# A minibinder for a Fido domain-containing protein

The starting design is an 89-residue minibinder whose three helices and adjoining loops lie across a mostly helical surface of its target, a Fido domain-containing protein.

Target sequence: MNVVRYLTETEIVAINLYLIKKYSPSEKEGVKIPSLLNSAVHRPQQSAFLEDRYGSLFEKAAALFDSLAKNHAFHNGNKRTAFVSMVQFLKYNGYRLTAPQKAAEDFTVDVVNHVYSFEEITAWIETNSQLVG

Starting design: QKLKFSAEDFAKNAEAFALAENFLEEEGYSDEDFENEDNDEEYDLSQYGLTPEQEKALRNFLKFIAVEIKQDESLKGFLESMAKSDDDN

In silico complex, binder last:
């Protein structure tokens, strides 16, 4: 059983900086509310009584994505940062997200519009993830 | 409010940054490959309180992310599309 590798606040901030400068450079980059960033980054690692709250890799990915996409920790690029952070988390743990562009767009919009339960977010990520290697 | 990367946070990044550097070397990328398109000097990192060593490591991670996105056409298209919408205030 491999230990799960998590993204740090540093990595997620770097992702936001890159995405804003590359794709929307007129927008203000960076962290708007540091406590919301800390909460989102650490949600996948939450545990009680020495047991993980999010037991599967895909539940952990969903926790990260859901929090980053919705809590507005960044000035801009919250949805984009959430999605890339989730993709990178999956890659660190041996999975590639395989969803086509339009499916990823629709999923992201639907998540922030509260269309899906947490379990449905998890299922979408699992269905669209492929073990590499 | 000012976000400052702690020594503990940066230590957690050491493995990620080492993997990023090794990836760039193994694939044959050099600093010159990024000067014209993904100029990392345009990032304002001053608010994060980084040492020069930490700043270099973070800039390498940015290059790694740039390569990862370029190699994934679906993700690149997603990012281009989402950037055109007003999805944040």
């Amino acid at each position: 059983m491999n230990v799960v590798r998590y993204l740090t606040e540093t990595e997620i901030v770097a992702i936001n900086l890159y995405l804003i400068k590359k794709y929307s450079p007129s927008e203000k980059e960076g962290v708007k509310i540091p406590s919301l960033l800390n909460s989102a980054v650490h949600r996948p690692q939450q545990s009680a009584f020495l047991e993980d709250r999010y037991g599967s890799l895909f539940e952990k990915a969903a926790a990260l994505f859901d929090s980053l996409a919705k809590n507005h920790a960044f000035h801009n690029g919250n949805k984009r940062t959430a999605f890339v952070s989730m993709v990178q988390f999956l890659k660190y743990n041996g999975y590639r997200l395989t969803a086509p562009q339009k499916a990823a767009e629709d999923f992201t919009v639907d998540v922030v519009n509260h269309v899906y339960s947490f379990e449905e977010i998890t299922a979408w990520i699992e269905t669209n993830s492929q073990l590499v290697g | 409010q000012k976000l400052k990367f702690s020594a503990e946070d940066f230590a957690k990044n050491a493995e990620a940054f080492a993997l990023a550097e090794n990836f760039l070397e193994e694939e044959g990328y050099s600093d010159e490959d990024f000067e014209n398109e993904d100029n990392d000097e345009e990032y304002d990192l001053s608010q994060y309180g980084l040492t020069p060593e930490q700043e270099k490591a973070l800039r390498n991670f940015l290059k790694f992310i740039a390569v990862e996105i370029k190699q994934d056409e679906s993700l690149k298209g997603f990012l281009e599309s989402m950037a055109k919408s007003d999805d944040d205030n």

The binder's N-terminal loop and helix 1 sit near target Thr8, Thr10, Val13 and Val31. Helix 2 runs over target Ala14 and Tyr18, while helix 3 sets Phe78 against target Phe83 and Leu79 against target Leu19 and Tyr23. All structures and binding effects described here come from computation, not measurement. Each trial applies one or two swaps to the baseline, the best design so far.

Trial 1. The binder carrying Lys12Ala is predicted to bind about as well as the baseline. Either side chain at this helix 1 position only grazes target Thr8, so the lysine seems to contribute little. The starting design remains the baseline.

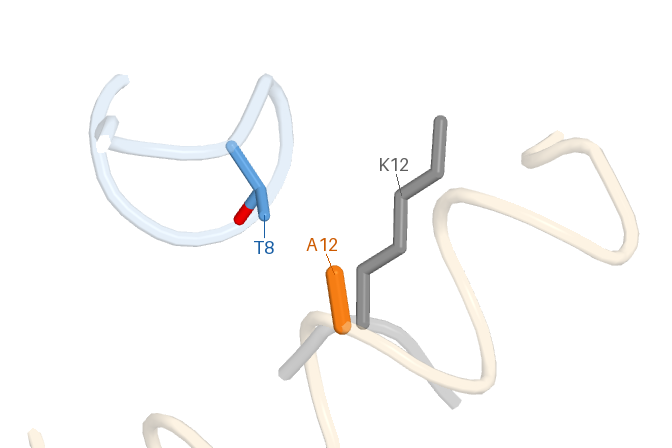
Lys12Ala beside target Thr8, with the old side chain in gray, the new one in orange and the target residue in blue. Each close-up shows one of several predicted models, with close polar atoms joined by dashes; the discussion ignores those that don't recur across predictions.

Trial 2. With Ser81His, the binder is expected to bind much as before. The helix 3 serine hydrogen-bonds to target Glu105, whereas histidine simply rests against it. Several contacts shift elsewhere with no net benefit, and Ser81 stays.

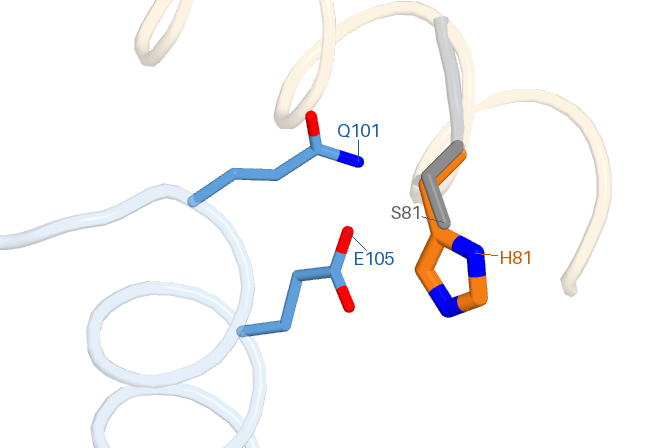
Ser81His with target Gln101 and Glu105.

Trial 3. Predicted affinity for Leu19Trp with Phe78Tyr is essentially unaltered. Tyr78 keeps the ring's contacts with target Phe83, Ala104, Glu105 and Thr108 and adds a hydrogen bond to that threonine. Trp19 loses the leucine's faint contact with target Arg5. Neither swap is kept.

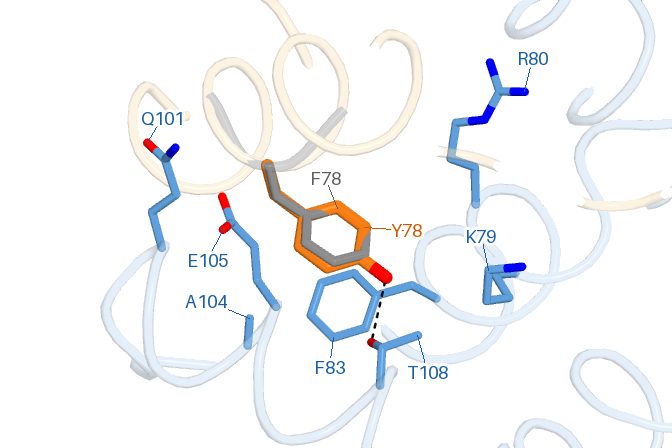
Phe78Tyr among target Phe83, Ala104, Glu105 and Thr108.

Trial 4. Variant Glu80Asp is modelled as roughly equivalent to the baseline. Both acidic side chains lie against target Tyr23, suggesting that this contact does not need the longer one. Glu80 stays.

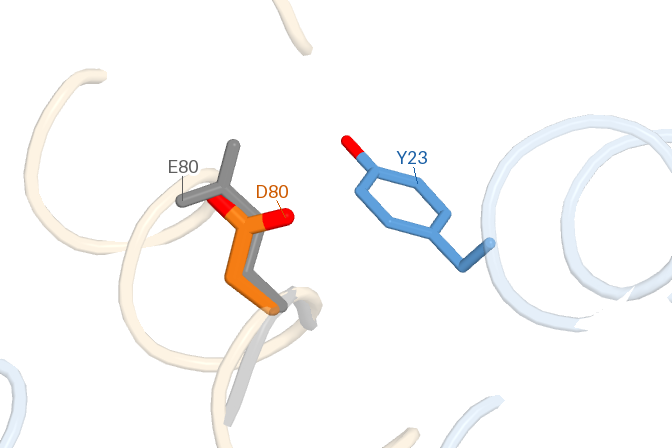
Glu80Asp beside target Tyr23.

Trial 5. Carrying Phe5Ile, the binder is about level with the baseline in predicted binding. The loop phenylalanine covers target Thr10 and Val13, while isoleucine only brushes the threonine. The lost packing apparently costs little, but the swap is not adopted.

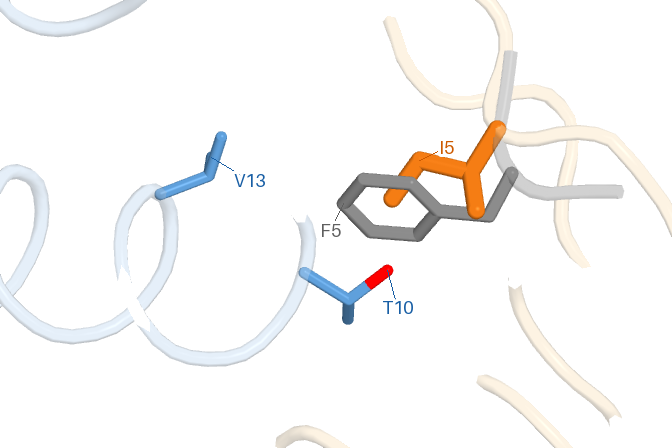
Phe5Ile with target Thr10 and Val13.

Trial 6. With Phe17Met and Gly77Ala, computed binding hardly moves. Ala77 preserves the backbone hydrogen bond to target Gln101 and adds packing there, so a methyl group appears to fit. Met17 gives up a marginal contact with target Thr10. Both swaps are set aside.

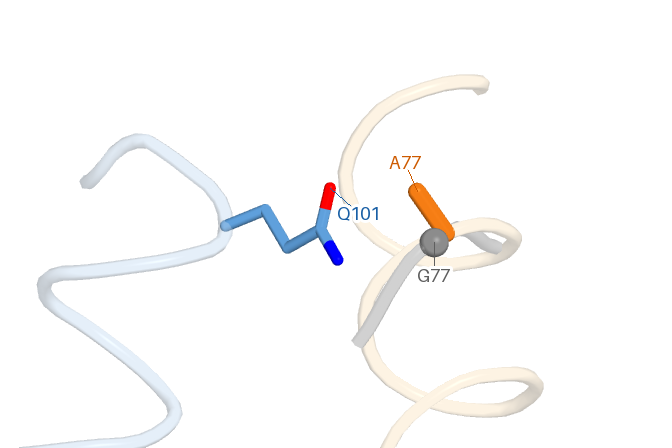
Gly77Ala beside target Gln101.

Trial 7. Predicted affinity for Leu58Tyr is improved. From helix 2, leucine scarcely reaches target Thr10 and Ala14, but tyrosine packs against both and hydrogen-bonds to their backbone. The small target alanine probably leaves the main chain accessible to a long side chain with a polar tip. Tyr58 joins the baseline.

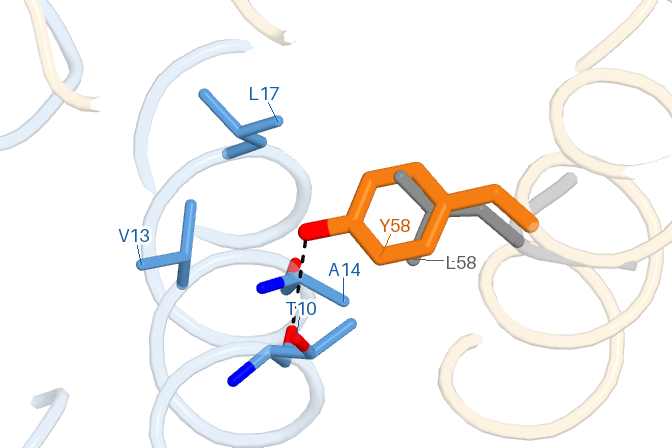
Leu58Tyr with target Thr10, Val13, Ala14 and Leu17.

Trial 8. Variant Glu41Pro is computed to bind much like the baseline. Proline meets target Lys21, whereas the loop glutamate has no lasting partner. Binder Glu37 loses its salt bridge to target Lys22, possibly offsetting that gain. Glu41 stays.

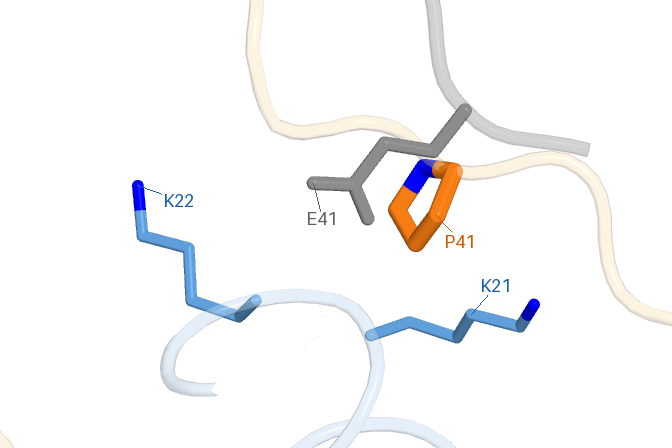
Glu41Pro near target Lys21 and Lys22.

Trial 9. The binder carrying Tyr43Trp is predicted to underperform the baseline. Either ring reaches from the loop to target Leu17, Tyr18 and Lys21, and binder Asp38 even gains a hydrogen bond to target Tyr18. The contacts do not explain the decline. Tyr43 is retained.

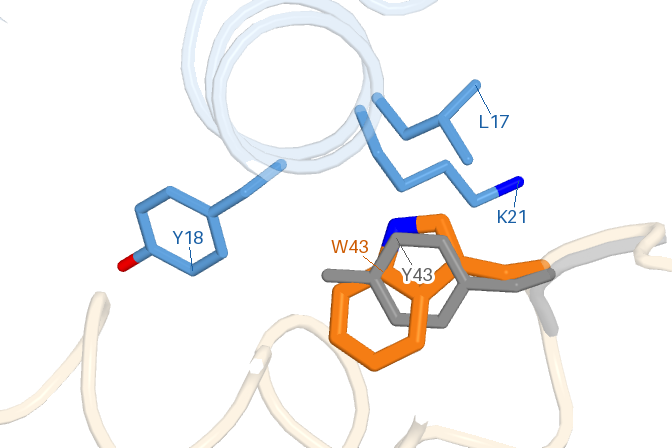
Tyr43Trp with target Leu17, Tyr18 and Lys21.

Trial 10. With Leu3Tyr, the binder is expected to bind more tightly. Leucine touches only target Val31, while tyrosine also reaches target Val13, Pro34 and Leu37 and hydrogen-bonds to target Glu9. The larger ring plausibly fills this hydrophobic patch better, and binder Asp9 gains hydrogen bonds to the nearby target backbone. Tyr3 is carried forward.

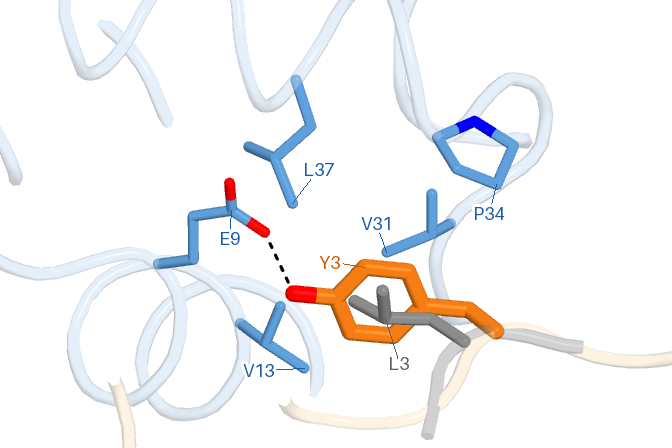
Leu3Tyr among target Glu9, Val13, Val31, Pro34 and Leu37.

Trial 11. Predicted affinity for Asp9His with Phe78Val is compromised. His9 hydrogen-bonds to target Glu9 but lacks the aspartate's bonds to that residue's backbone and to target Thr10. The smaller Val78 keeps target Phe83 and Glu105 and picks up Gln101, but loses Ala104 and Thr108. Either swap could be responsible, and both are dropped.

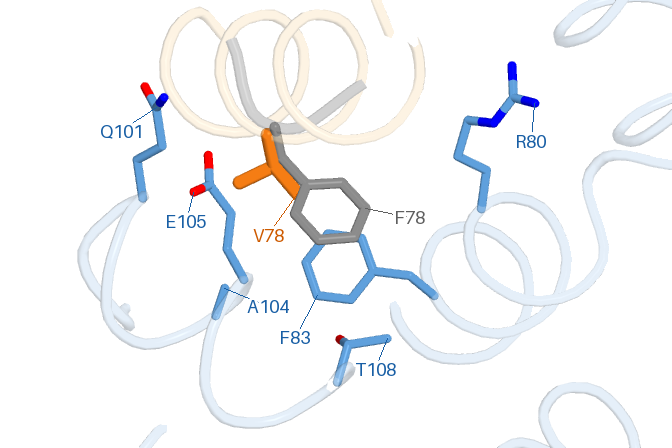
Phe78Val with target Phe83, Gln101, Ala104, Glu105 and Thr108.

Trial 12. Variant Ser74Met is modelled as comparable to the baseline. In helix 3, a hydrogen bond to the backbone of target Gln101 gives way to packing against that residue and target Phe83, apparently an even trade. Ser74 stays.

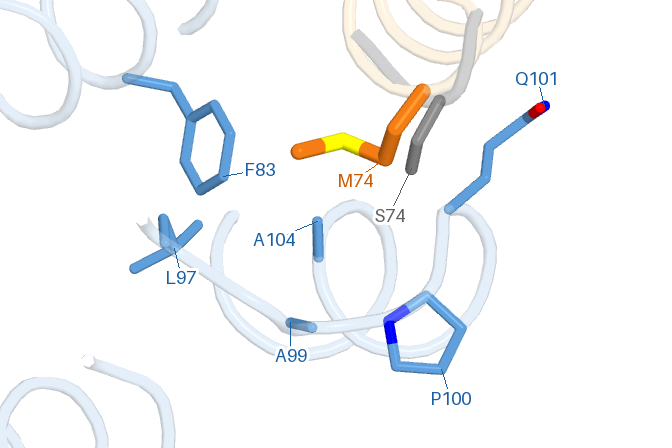
Ser74Met near target Phe83, Ala99 and Gln101.

Trial 13. Carrying Tyr58Phe and Ser81Val, the binder falls far below the baseline in predicted binding. Each swap removes a hydroxyl. Phe58 still lies against target Thr10 and Ala14 but cannot bond to their backbone, and Val81 touches target Glu105 without the serine's hydrogen bond. This trial alone cannot apportion the loss, and neither swap is kept.

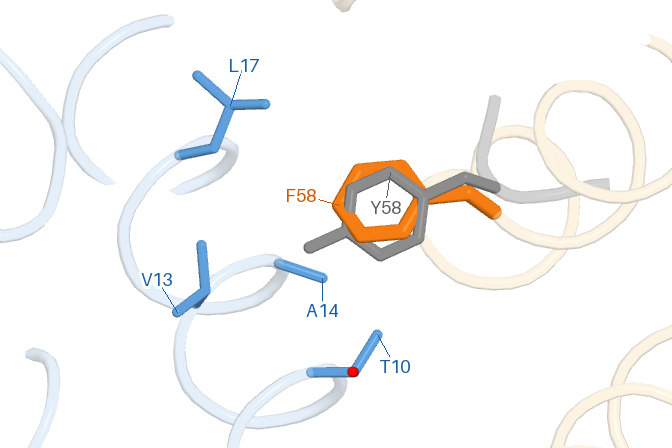
Tyr58Phe with target Thr10, Val13, Ala14 and Leu17.

Trial 14. With Glu37Arg and Asp86Glu, the binder is expected to bind about as before. Reversing the charge at position 37 breaks the salt bridge to target Lys22 and leaves only glancing contacts, while Glu86 loses a slight touch on target Lys79. These loop contacts seem dispensable, and the baseline stands.

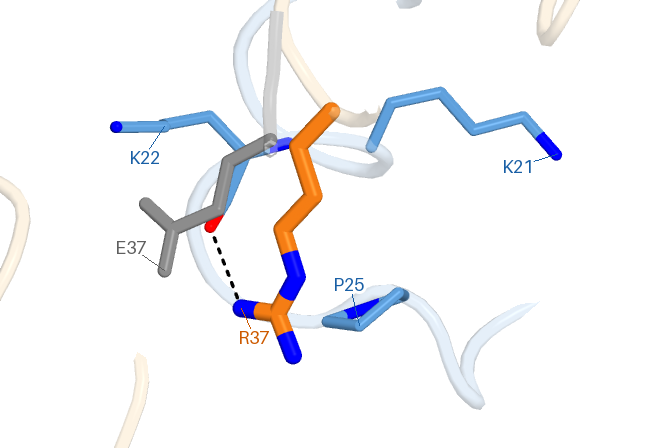
Glu37Arg near target Lys21, Lys22 and Pro25.

Trial 15. Computed affinity for Leu62Ile is practically unchanged. Isoleucine keeps the helix 2 contact with target Ala14 and adds target Tyr18, so either aliphatic shape appears acceptable. Leu62 stays.

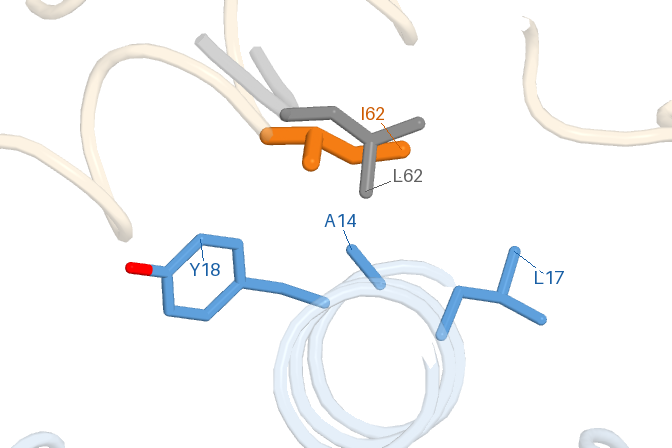
Leu62Ile with target Ala14, Leu17 and Tyr18.

Trial 16. Variant Tyr58Phe, on its own, is predicted to be a severely compromised binder. The ring still covers target Thr10 and Ala14 and also reaches target Leu17, but the hydrogen bonds to the target backbone disappear. Losing this hydroxyl is enough for a large drop without Ser81Val, which points to those bonds as the tyrosine's main contribution. Tyr58 is retained.

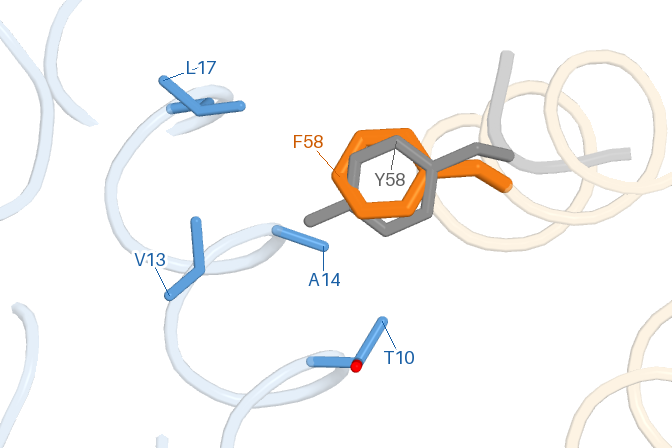
Tyr58Phe beside target Thr10, Val13, Ala14 and Leu17.

Trial 17. With Asn13Ser and Asp40Ile, the binder is expected to bind more strongly. Ser13 keeps the hydrogen bond to target Thr8, adds one to target Glu11 and shifts its packing onto that glutamate. Ile40 lays a nonpolar side chain against target Tyr18, whereas aspartate has no stable partner, and binder Asp38 now engages that tyrosine too. The swaps' contributions cannot be separated, and both enter the baseline.

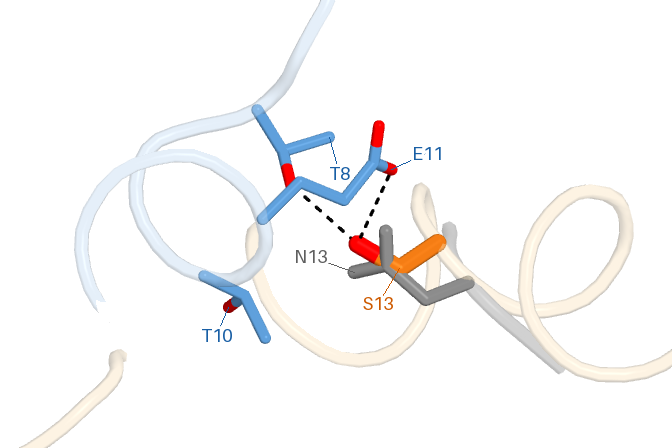
Asn13Ser with target Thr8, Thr10 and Glu11.

Trial 18. Predicted affinity for Ala16Ser is about the same. Serine hydrogen-bonds to target Arg5, Glu11 and Tyr92, which alanine only skims. The new bonds may merely repay the cost of taking these polar groups out of water. Ala16 stays.

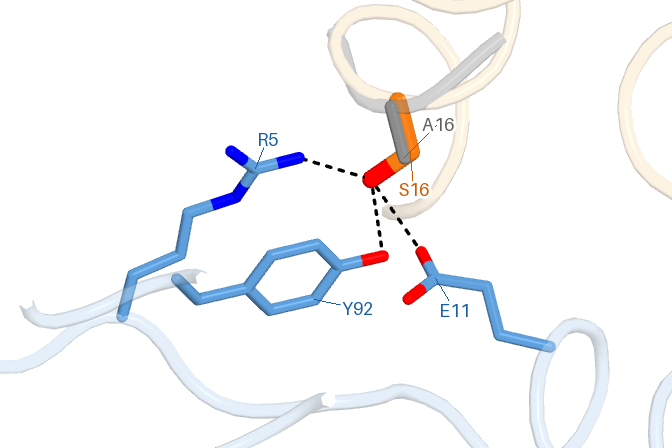
Ala16Ser among target Arg5, Glu11 and Tyr92.

Trial 19. Variant Glu68Gln is modelled as on a par with the baseline. The salt bridge from helix 2 to target Lys91 becomes a hydrogen bond, suggesting that a neutral polar partner suffices. The swap is not adopted.

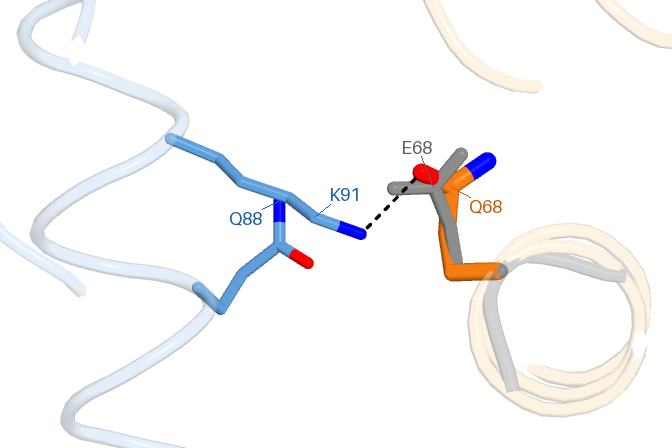
Glu68Gln near target Gln88 and Lys91.

The best design overall comes from trial 17. It carries Leu3Tyr, Asn13Ser, Asp40Ile and Leu58Tyr and is predicted to bind far better than the start, with a confidently modelled interface.

Final design: QKYKFSAEDFAKSAEAFALAENFLEEEGYSDEDFENEDNIEEYDLSQYGLTPEQEKAYRNFLKFIAVEIKQDESLKGFLESMAKSDDDN

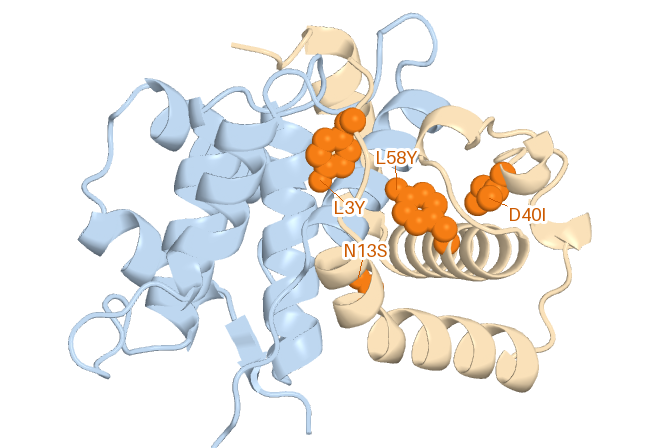
The final complex, with the target in pale blue, the binder in pale orange and the side chains that differ from the start as orange spheres.

## What this target wants from a binder

The predictions most clearly favor tyrosine at binder position 58, where its hydroxyl reaches the target backbone around Ala14. They also favor tyrosine at position 3, covering target Val13, Val31, Pro34 and Leu37 while bonding to Glu9. A small hydrogen-bonding serine at 13 and a hydrophobic isoleucine at 40 are favored as a pair. Binder Phe61, Leu62 and Ile65 supply nonpolar packing around target Ala14 and Tyr18, and Leu75, Phe78 and Leu79 do so around target Phe83 and Tyr23, although of these only positions 62 and 78 are varied.

Above all, the predictions argue against removing the Tyr58 hydroxyl. They also disfavor tryptophan at 43 and the combination of His9 with Val78, so Tyr43, Asp9 and an aromatic ring at 78 are the cautious choices. Extra hydrogen bonds at position 16 bring no predicted gain, and the salt bridges from positions 37 and 68 appear optional.